Nanobody mutations against pyrroloquinoline quinone biosynthesis protein D

The nanobody covers a mostly helical surface of pyrroloquinoline quinone biosynthesis protein D from Actinomycetes, where hydrophobic patches lie beside a strand and several basic side chains.

Target sequence: MTDTQRSGAGPSTGVPFATTGVPRLGRGVKFRYDRARERHVLLLPETVVVLNATGTAILELCDGVRTVADIVEALREQYGDVPEGQVVAYLAKLAERRHLEIIDG

Starting binder: QGQLVESGGGLVQPGGSLRLSCADAGDTFRLNEMAWYRQAPGKERELVARISGFGSTDYADFVKGRFTISRDNAKSTLYLQMNSLKPEDTAMYYCARIGDTYGYYPDKHYWGQGTRVTVSA

In silico complex, binder last:
């Protein structure tokens, strides 16, 4: 009876593969508060990337445990109207630059 | 080229109101920090208000309580509601997208062309 909605083959509903990914900082990347700049930064092996408030809020949640879906939910609990598609695009952009890795959860 | 288009400026009497709009026509409205700046003749461009991608706001001391910045992410539009206008608010008002989403700060402002606000009797 309830077996008709089996979830053994994959996500039960509405969870795209990308939002089940788990973001974590890329290799050699550190997330730190920079006192001289009074901003959070990503410390990369050969450069420093200064973050705005939105990037800081997202990267504070990139702990290698939360899925992208979990991150969006946490942001919505704190900020309200947070567009999922734009958070996904932001994380994908950082992954493209190797500032993050997104691993299968 | 600038892809921010301001509108809503005009001539208004002291005590009046205007609502400025800024459409981000060339890019999806992102989780970028957005701001309004103004520049009066002979003065430097100065911050009026800014708003984060998640809606947190910050106002210059001279405009707090009279102006409200807001954004509509679905319409990719930034707003400035200006109430209780004074002659000293006369300036060109500029919309700005501040940096990119990577936080490369801030020698890469993307400016609109501005909309003029004149407050006089």
């Amino acid at each position: 009876m309830t077996d008709t909605q089996r979830s053994g083959a994959g996500p039960s509903t509405g969870v795209p593969f990308a939002t089940t990914g788990v973001p974590r900082l890329g290799r050699g990347v550190k997330f730190r508060y920079d006192r001289a700049r009074e901003r959070h930064v990503l410390l990369l092996p050969e450069t420093v990337v200064v973050l705005n408030a939105t990037g800081t809020a997202i990267l504070e949640l990139c702990d290698g445990v939360r899925t992208v879906a979990d991150i969006v939910e946490a942001l919505r609990e704190q900020y309200g109207d947070v567009p999922e598609g734009q958070v996904v695009a932001y994380l994908a952009k950082l992954a493209e630059r190797r500032h993050l890795e997104i691993i299968d959860g | 080229q600038g892809q921010l288009v301001e509108s809503g400026g005009g001539l208004v009497q002291p005590g009046g109101s205007l609502r400025l709009s800024c459409a981000d026509a060339g890019d999806t409205f992102r989780l970028n920090e957005m701001a309004w700046y103004r520049q009066a003749p002979g003065k430097e461009r100065e911050l009026v208000a800014r708003i984060s991608g998640f809606g947190s706001t910050d106002y210059a001391d001279f405009v707090k309580g009279r102006f409200t910045i807001s954004r509509d992410n679905a319409k990719s539009t930034l707003y400035l509601q200006m109430n209780s206008l004074k002659p000293e608010d006369t300036a060109m008002y500029y919309c700005a997208r501040i940096g990119d989403t990577y936080g490369y700060y801030p020698d890469k402002h993307y400016w609109g062309q501005g909309t003029r606000v004149t407050v006089s009797a």

Numbering is sequential along each chain, with no antibody scheme. Initially, binder Phe54 in CDR2 lies against target Thr54, Ala57, Ile58, Leu75, Tyr79 and Val82, while binder Tyr102 in CDR3 meets target Val49, Lys93, Leu94 and Arg97. Every structure and every effect on binding here comes from computation, not experiment. Each step mutates the parent sequence, meaning the best design so far, and is compared with it.

1. The binder takes glycine in place of Arg30, aspartate in place of Glu33 and leucine in place of Tyr105. Arg30 grazes target Gln86, Glu33 grazes target Arg39 and Asn52, and Tyr105 has no lasting contact. The predicted binding call is an improvement, and the mutations are kept. Asp33 hydrogen-bonds to target Thr54 and the backbone of Ala53 and Thr54, while Leu105 pairs backbones with target Val50. Binder Leu31 loses its bond to target Thr54. Aspartate suits the exposed amides at the start of a helix, which may contribute here.

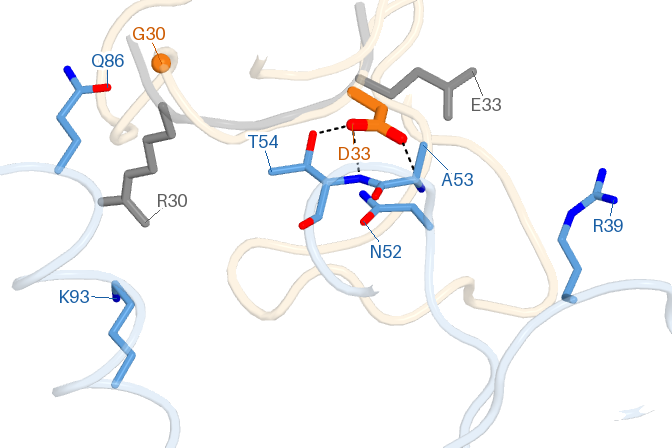
Aspartate in place of Glu33 and glycine in place of Arg30 (old gray, new orange), with target Arg39, Asn52, Ala53, Thr54 and Gln86 (blue). Dashes in these pictures mark polar contacts in a single prediction; the text goes by what most predictions agree on, which may be fewer bonds.

2. This step puts glutamine in place of Tyr104 and threonine in place of Pro106. Tyr104 touches target Leu42, Val49 and Leu51 and hydrogen-bonds to His99; Pro106 has no regular partner. The short version is likely better binding, so both carry forward. Neither new residue holds a contact, but the binder resettles, with its Gly99 backbone bonding to target Arg39 and its Asp100 reaching target Asn52 and Tyr90. The benefit is probably indirect.

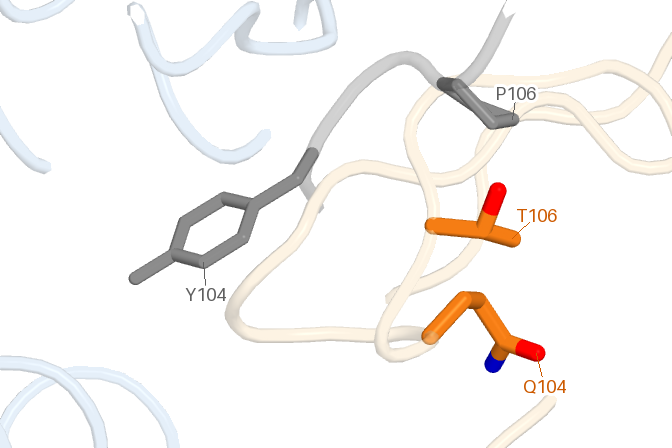
Glutamine in place of Tyr104 and threonine in place of Pro106, with no target residue near enough to draw.

3. The mutations are threonine in place of both Asp33 and Asp100, and leucine in place of Thr101. Asp33 bonds to the target's helix start at Ala53 and Thr54, Asp100 bonds to target Asn52 and Tyr90, and Thr101 touches target Val49. If these are applied, predicted binding goes down sharply, so the parent sequence stays. The variant cannot be placed reliably, perhaps because threonine cannot reproduce the carboxylates' hydrogen bonds.

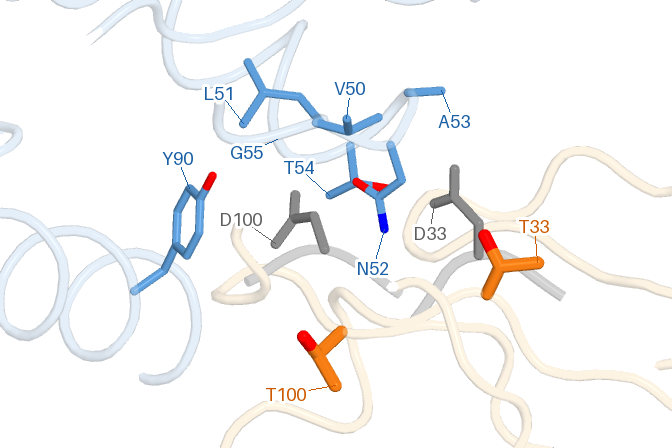
Threonine in place of Asp100 and Asp33, with target Asn52, Ala53, Thr54 and Tyr90.

4. The binder receives glutamate in place of Asp33, arginine in place of Ser52, tyrosine in place of Ser56 and phenylalanine in place of Leu105. Asp33 holds the helix start, which Ser52 only brushes; Ser56 and Leu105 skim target Tyr79 and Arg97, respectively. Given these mutations, expected binding is greatly diminished, and they are dropped. Phe105 meets target Arg39, Val50 and Asn52 in an altered orientation, but Glu33 and Arg52 find no stable partner. Glutamate may be too long to cap the helix.

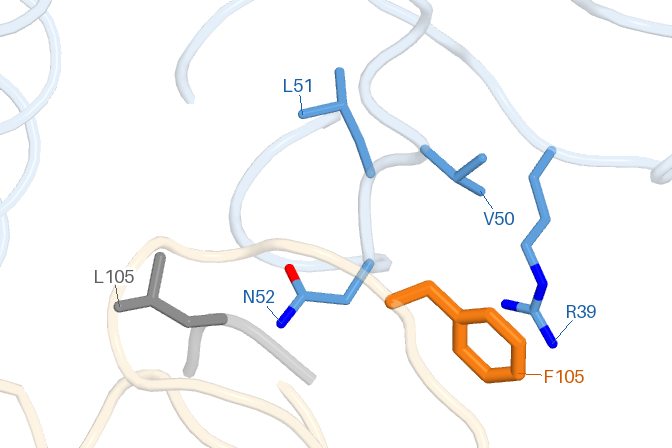
Phenylalanine in place of Leu105, with target Arg39, Val50, Leu51 and Asn52.

5. This variant has valine in place of Leu31 and arginine in place of both Gly103 and Leu105. Leu31 rests on target Thr54 and Gln86, Gly103 grazes target Tyr90 and Lys93, and Leu105 grazes target Arg97. The complex is predicted to hold less tightly, and the parent sequence stands. Val31 retains only packing against Gln86, Arg103 pairs backbones with target Val48, and Arg105 is unengaged. Added positive charge near the target's basic residues may displace the loop.

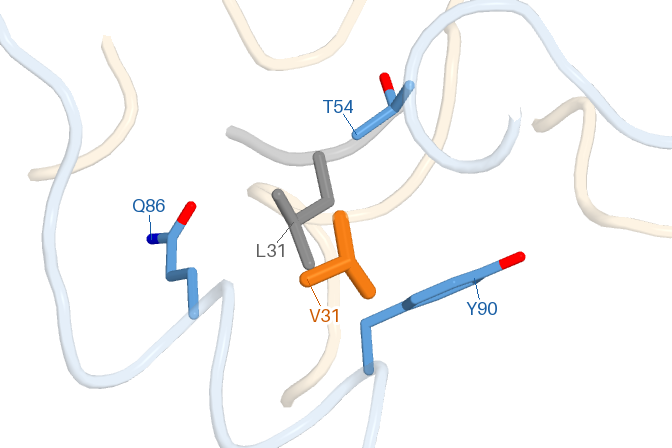
Valine in place of Leu31, with target Thr54, Gln86 and Tyr90.

6. The step brings asparagine in place of Gly53, tryptophan in place of Ile98, threonine in place of Tyr102 and glutamate in place of Asp107. Gly53, Ile98 and Asp107 make backbone hydrogen bonds to target Thr54, Asn52 and Arg39, respectively. Tyr102 covers a broad target patch including Val49, Leu51, Leu94 and His99. The computed call is much weakened binding, and nothing is kept. No dependable arrangement emerges. Threonine is probably too small for that patch, though the other, bulkier replacements could also interfere.

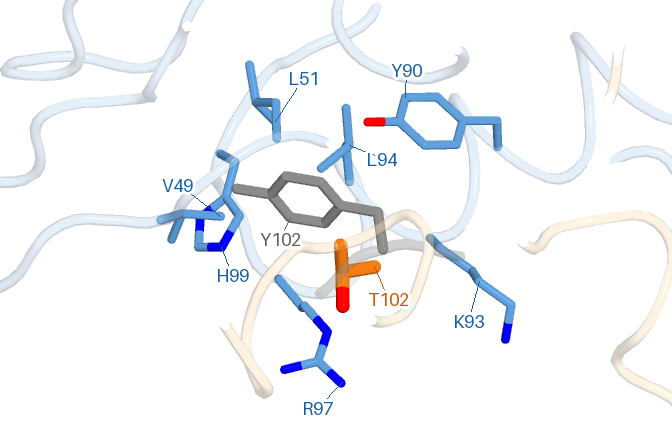
Threonine in place of Tyr102, with target Val49, Leu51, Tyr90, Lys93, Leu94, Arg97 and His99.

7. Isoleucine goes in place of both Thr28, which has no steady partner, and Asp33, which caps the target helix. In short, binding is likely worse, and the parent sequence remains. The binder moves, its Ile28 reaching target Ala89 and Tyr90 and its Asp27 forming a salt bridge with target Lys93. Ile33 merely leans on target Asn52. The new contacts apparently cannot repay the lost hydrogen bonds.

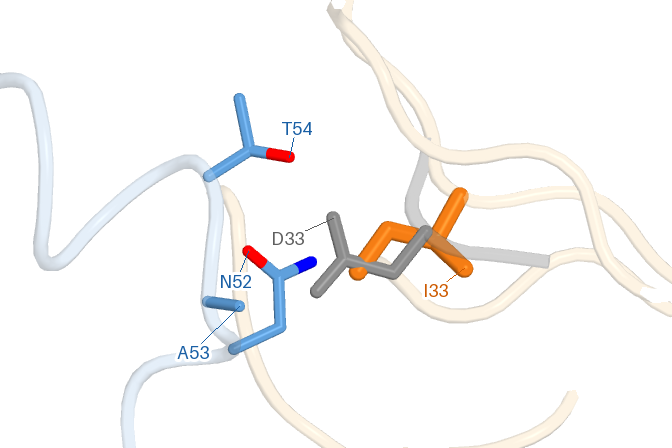
Isoleucine in place of Asp33, with target Asn52, Ala53 and Thr54.

8. The binder takes phenylalanine in place of Leu31, asparagine in place of Ser52, aspartate in place of Tyr102 and tyrosine in place of Gln104. Leu31 touches target Thr54 and Gln86, Ser52 brushes the helix start, Tyr102 fills the patch around target Leu94, and Gln104 is unengaged. If these are applied, predicted binding goes up, and the variant becomes the parent sequence. As the binder repositions, Tyr104 takes over much of the patch and hydrogen-bonds to target His99, while Asp102 forms a salt bridge with target Arg97. Phe31 extends to target Pro83 and Val87; binder Asn52 stays peripheral. The loop plausibly gains by pairing a charge while keeping an aromatic ring on the patch.

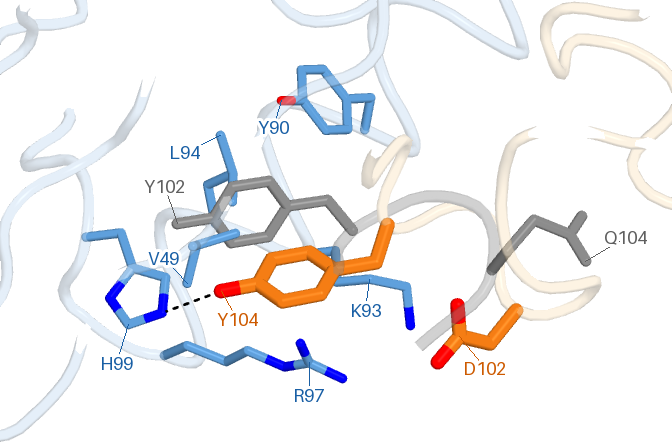
Aspartate in place of Tyr102 and tyrosine in place of Gln104, with target Val49, Lys93, Leu94, Arg97 and His99.

9. The mutations are isoleucine in place of Phe54 and glutamine in place of Tyr104. Phe54 sits among target Ile58, Leu75, Tyr79 and Val82, and Tyr104 covers the Leu94 patch. Given this pair, expected binding is greatly diminished, and neither is retained. The binder has no trustworthy placement, probably because both hydrophobic patches lose their rings. Glutamine at 104 is tolerated in step 2, but there binder Tyr102 covers the patch.

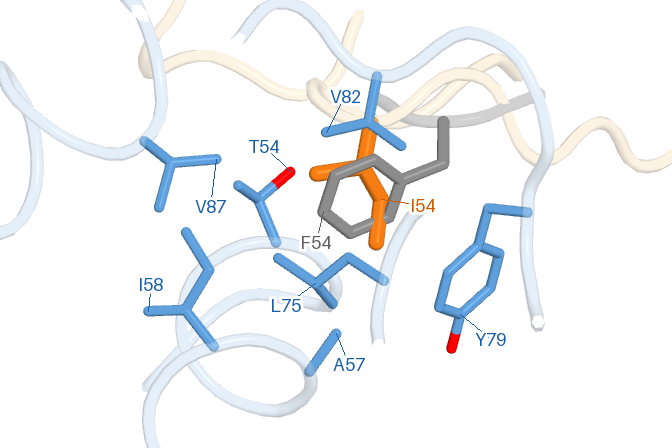
Isoleucine in place of Phe54, with target Thr54, Ile58, Leu75, Tyr79 and Val82.

10. This step puts methionine in place of Gly103, which skims target Tyr90 and Lys93, and tyrosine in place of Thr106, whose backbone bonds to target Asn52. The modelled complex holds far less tightly, so the parent sequence stays. Neither new residue engages the target, and binder Phe31 slides from target Thr54, Pro83 and Gln86 toward Ala89. Extra bulk in CDR3 seems to disturb CDR1 too.

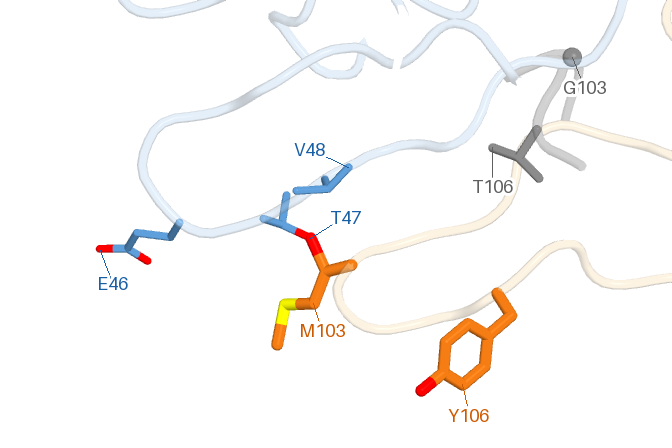
Methionine in place of Gly103 and tyrosine in place of Thr106, with target Glu46, Thr47 and Val48.

11. The variant carries leucine in place of Phe29, threonine in place of Asp33 and tryptophan in place of Gly103. Phe29's backbone bonds to target Gln86, Asp33 caps the helix, and Gly103 lightly meets target Tyr90 and Lys93. The predicted call is much weakened binding, and the set is discarded. No reliable structure results, so a lost cap and a crowded loop are only possible explanations.

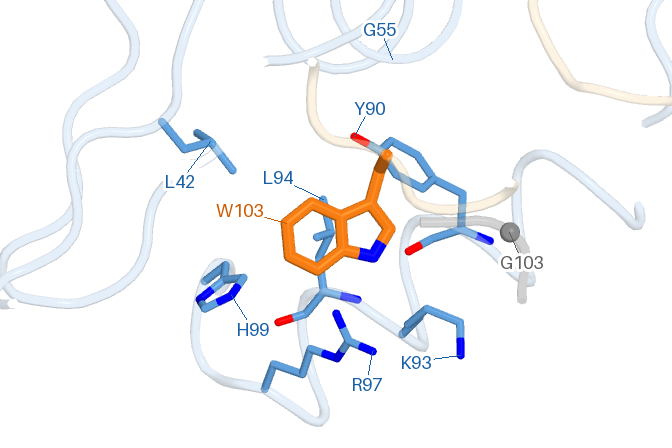
Tryptophan in place of Gly103, overlaid on the parent complex, with target Tyr90, Lys93, Leu94 and Arg97.

12. The binder receives methionine in place of Ser56, which touches target Tyr79, and tyrosine in place of Gly103, beside target Tyr90 and Lys93. The short version is likely far worse binding, and neither is kept. Met56 still touches Tyr79 and Tyr103 finds target Val48 and Val49, but binder Asp102 loses its backbone bond to target Lys93. Glycine may permit a loop shape that large residues prevent.

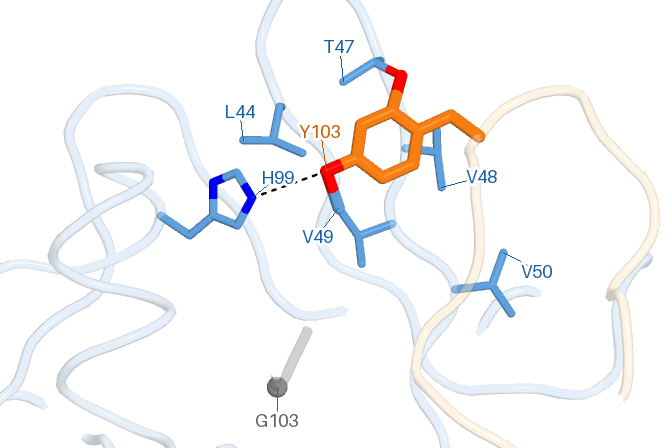
Tyrosine in place of Gly103, with target Thr47, Val48, Val49 and His99.

13. The step brings isoleucine in place of Asp33, glutamine in place of Tyr104 and alanine in place of Leu105. Asp33 caps the helix, Tyr104 covers the Leu94 patch, and Leu105 now pairs backbones with target Asn52 and touches Thr54, Gly55 and Tyr90. If these are applied, predicted binding falls steeply, leaving the parent sequence in place. No convincing complex forms, plausibly because polar and hydrophobic anchors disappear together.

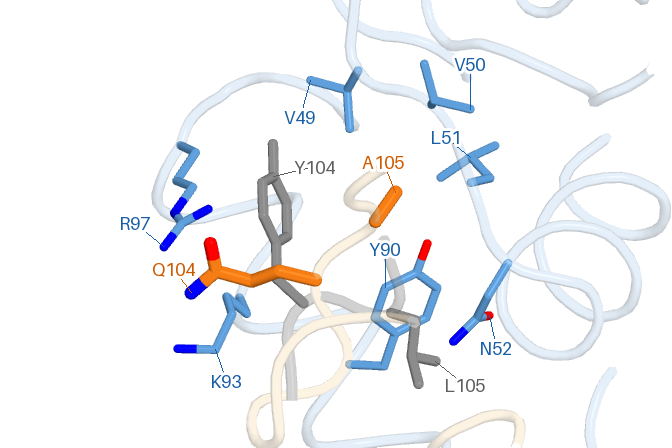
Alanine in place of Leu105 and glutamine in place of Tyr104, overlaid on the parent complex, with target Val49, Asn52, Tyr90 and Arg97.

14. The mutations are glutamine in place of Asp102, which pairs with target Arg97, and serine in place of Thr106, whose backbone bonds to target Asn52. Given these, expected binding is diminished, and both are dropped. Ser106 preserves the backbone bond, while Gln102 hydrogen-bonds to target Lys93 but makes no salt bridge. The lost charge is the likelier cause, although it is not tested alone.

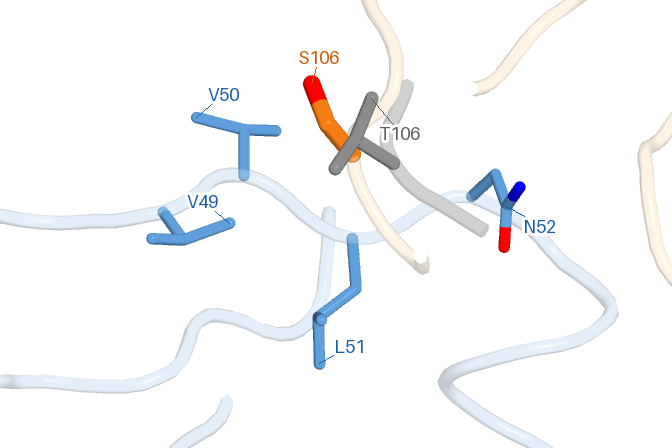
Serine in place of Thr106, with target Val49, Val50, Leu51 and Asn52.

15. This variant has leucine in place of Phe29, serine in place of Asp33, valine in place of Gly53 and proline in place of Leu105. The old residues hydrogen-bond to target Gln86, the helix start, Thr54 and Asn52, respectively. The complex is predicted to hold far less tightly, and the parent sequence stands. Its geometry is uncertain. Proline lacks an amide hydrogen and may spoil backbone pairing, while serine may cap poorly and valine may crowd target Thr54.

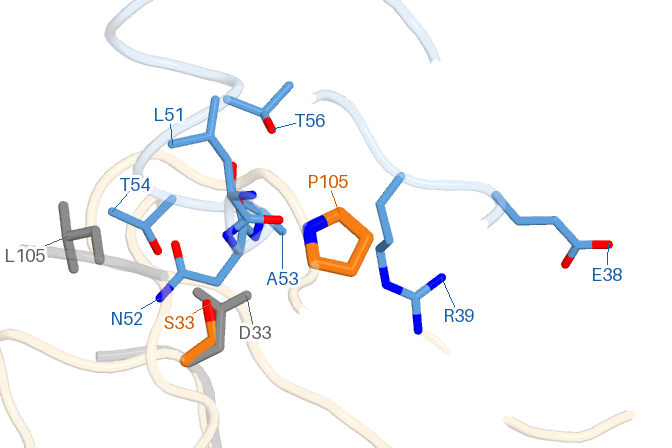
Proline in place of Leu105 and serine in place of Asp33, overlaid on the parent complex, with target Arg39, Asn52, Ala53 and Thr54.

16. The binder takes valine in place of Phe31, leucine in place of Asp33 and asparagine in place of Leu105. All the old residues touch target Thr54, with Phe31 also reaching target Val87 and Leu105 target Tyr90. The computed call is much weakened binding, and none carries forward. The variant finds no credible position, perhaps because a nonpolar side chain faces the helix amides while neighboring hydrophobic packing shrinks.

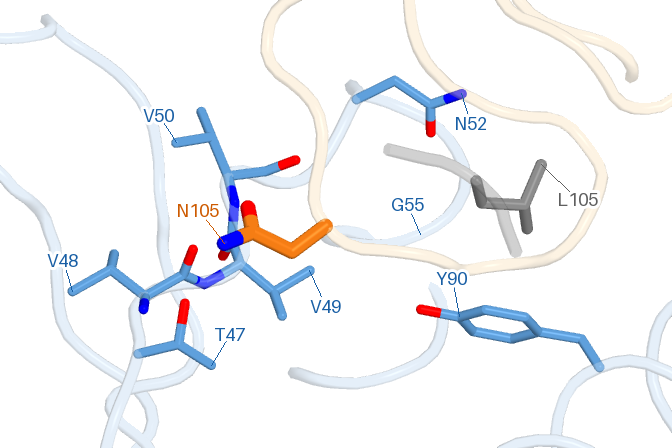
Asparagine in place of Leu105, overlaid on the parent complex, with target Val50, Asn52, Gly55 and Tyr90.

17. This step puts proline in place of Phe29, whose backbone bonds to target Gln86, and valine in place of Leu105, which lies against target Asn52, Thr54, Gly55 and Tyr90. In short, binding is likely worse, and the parent sequence stays. Pro29 loses the bond. Val105 keeps its backbone pairing with Asn52, but it and binder Phe31 both leave target Thr54. A stiffer CDR1 and a shorter side chain may each loosen the fit.

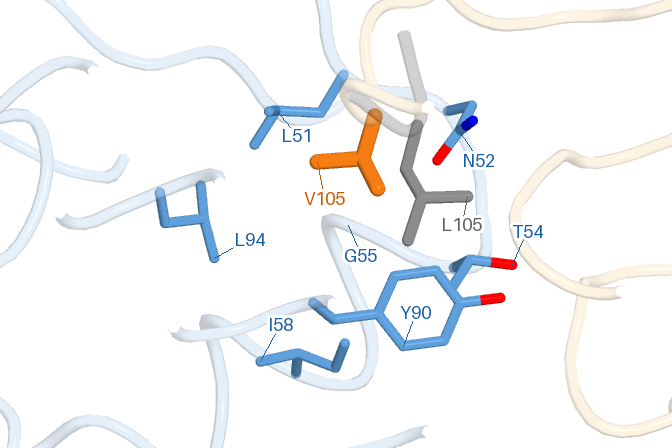
Valine in place of Leu105, with target Asn52, Thr54, Gly55 and Tyr90.

The best design comes from step 8, builds on steps 1 and 2, and is predicted to bind far better than the starting binder, with a confidently modelled interface. It differs from the start at Gly30, Phe31, Asp33, Asn52, Asp102, Leu105 and Thr106.

Final binder: QGQLVESGGGLVQPGGSLRLSCADAGDTFGFNDMAWYRQAPGKERELVARINGFGSTDYADFVKGRFTISRDNAKSTLYLQMNSLKPEDTAMYYCARIGDTDGYLTDKHYWGQGTRVTVSA

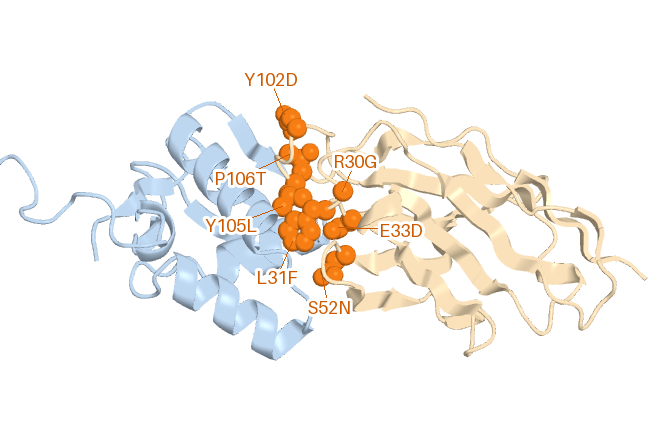
The whole final complex, with the target pale blue, the binder pale orange and side chains that differ from the start as orange spheres.

Because every step combines mutations, preferences at single positions are inferences. The predictions favor a short carboxylate at binder position 33, facing the helix start at target Ala53 and Thr54. They also favor aromatic rings on the hydrophobic surfaces: binder Phe54 against target Ile58, Leu75 and Tyr79, binder Phe31 against target Pro83 and Val87, and binder Tyr104 against target Val49, Leu94 and His99. With that tyrosine present, aspartate suits binder position 102 opposite target Arg97, much as binder Asp107 pairs with target Arg39. Binder Leu105 adds aliphatic packing against target Gly55 and Tyr90, while the CDR3 backbone bonds to target Val50 and Asn52.

The predictions disfavor variants that replace binder Asp33, enlarge Gly53 or Gly103, put proline where the backbone bonds to the target, add arginine near target Lys93 and Arg97, or leave a hydrophobic patch without its ring.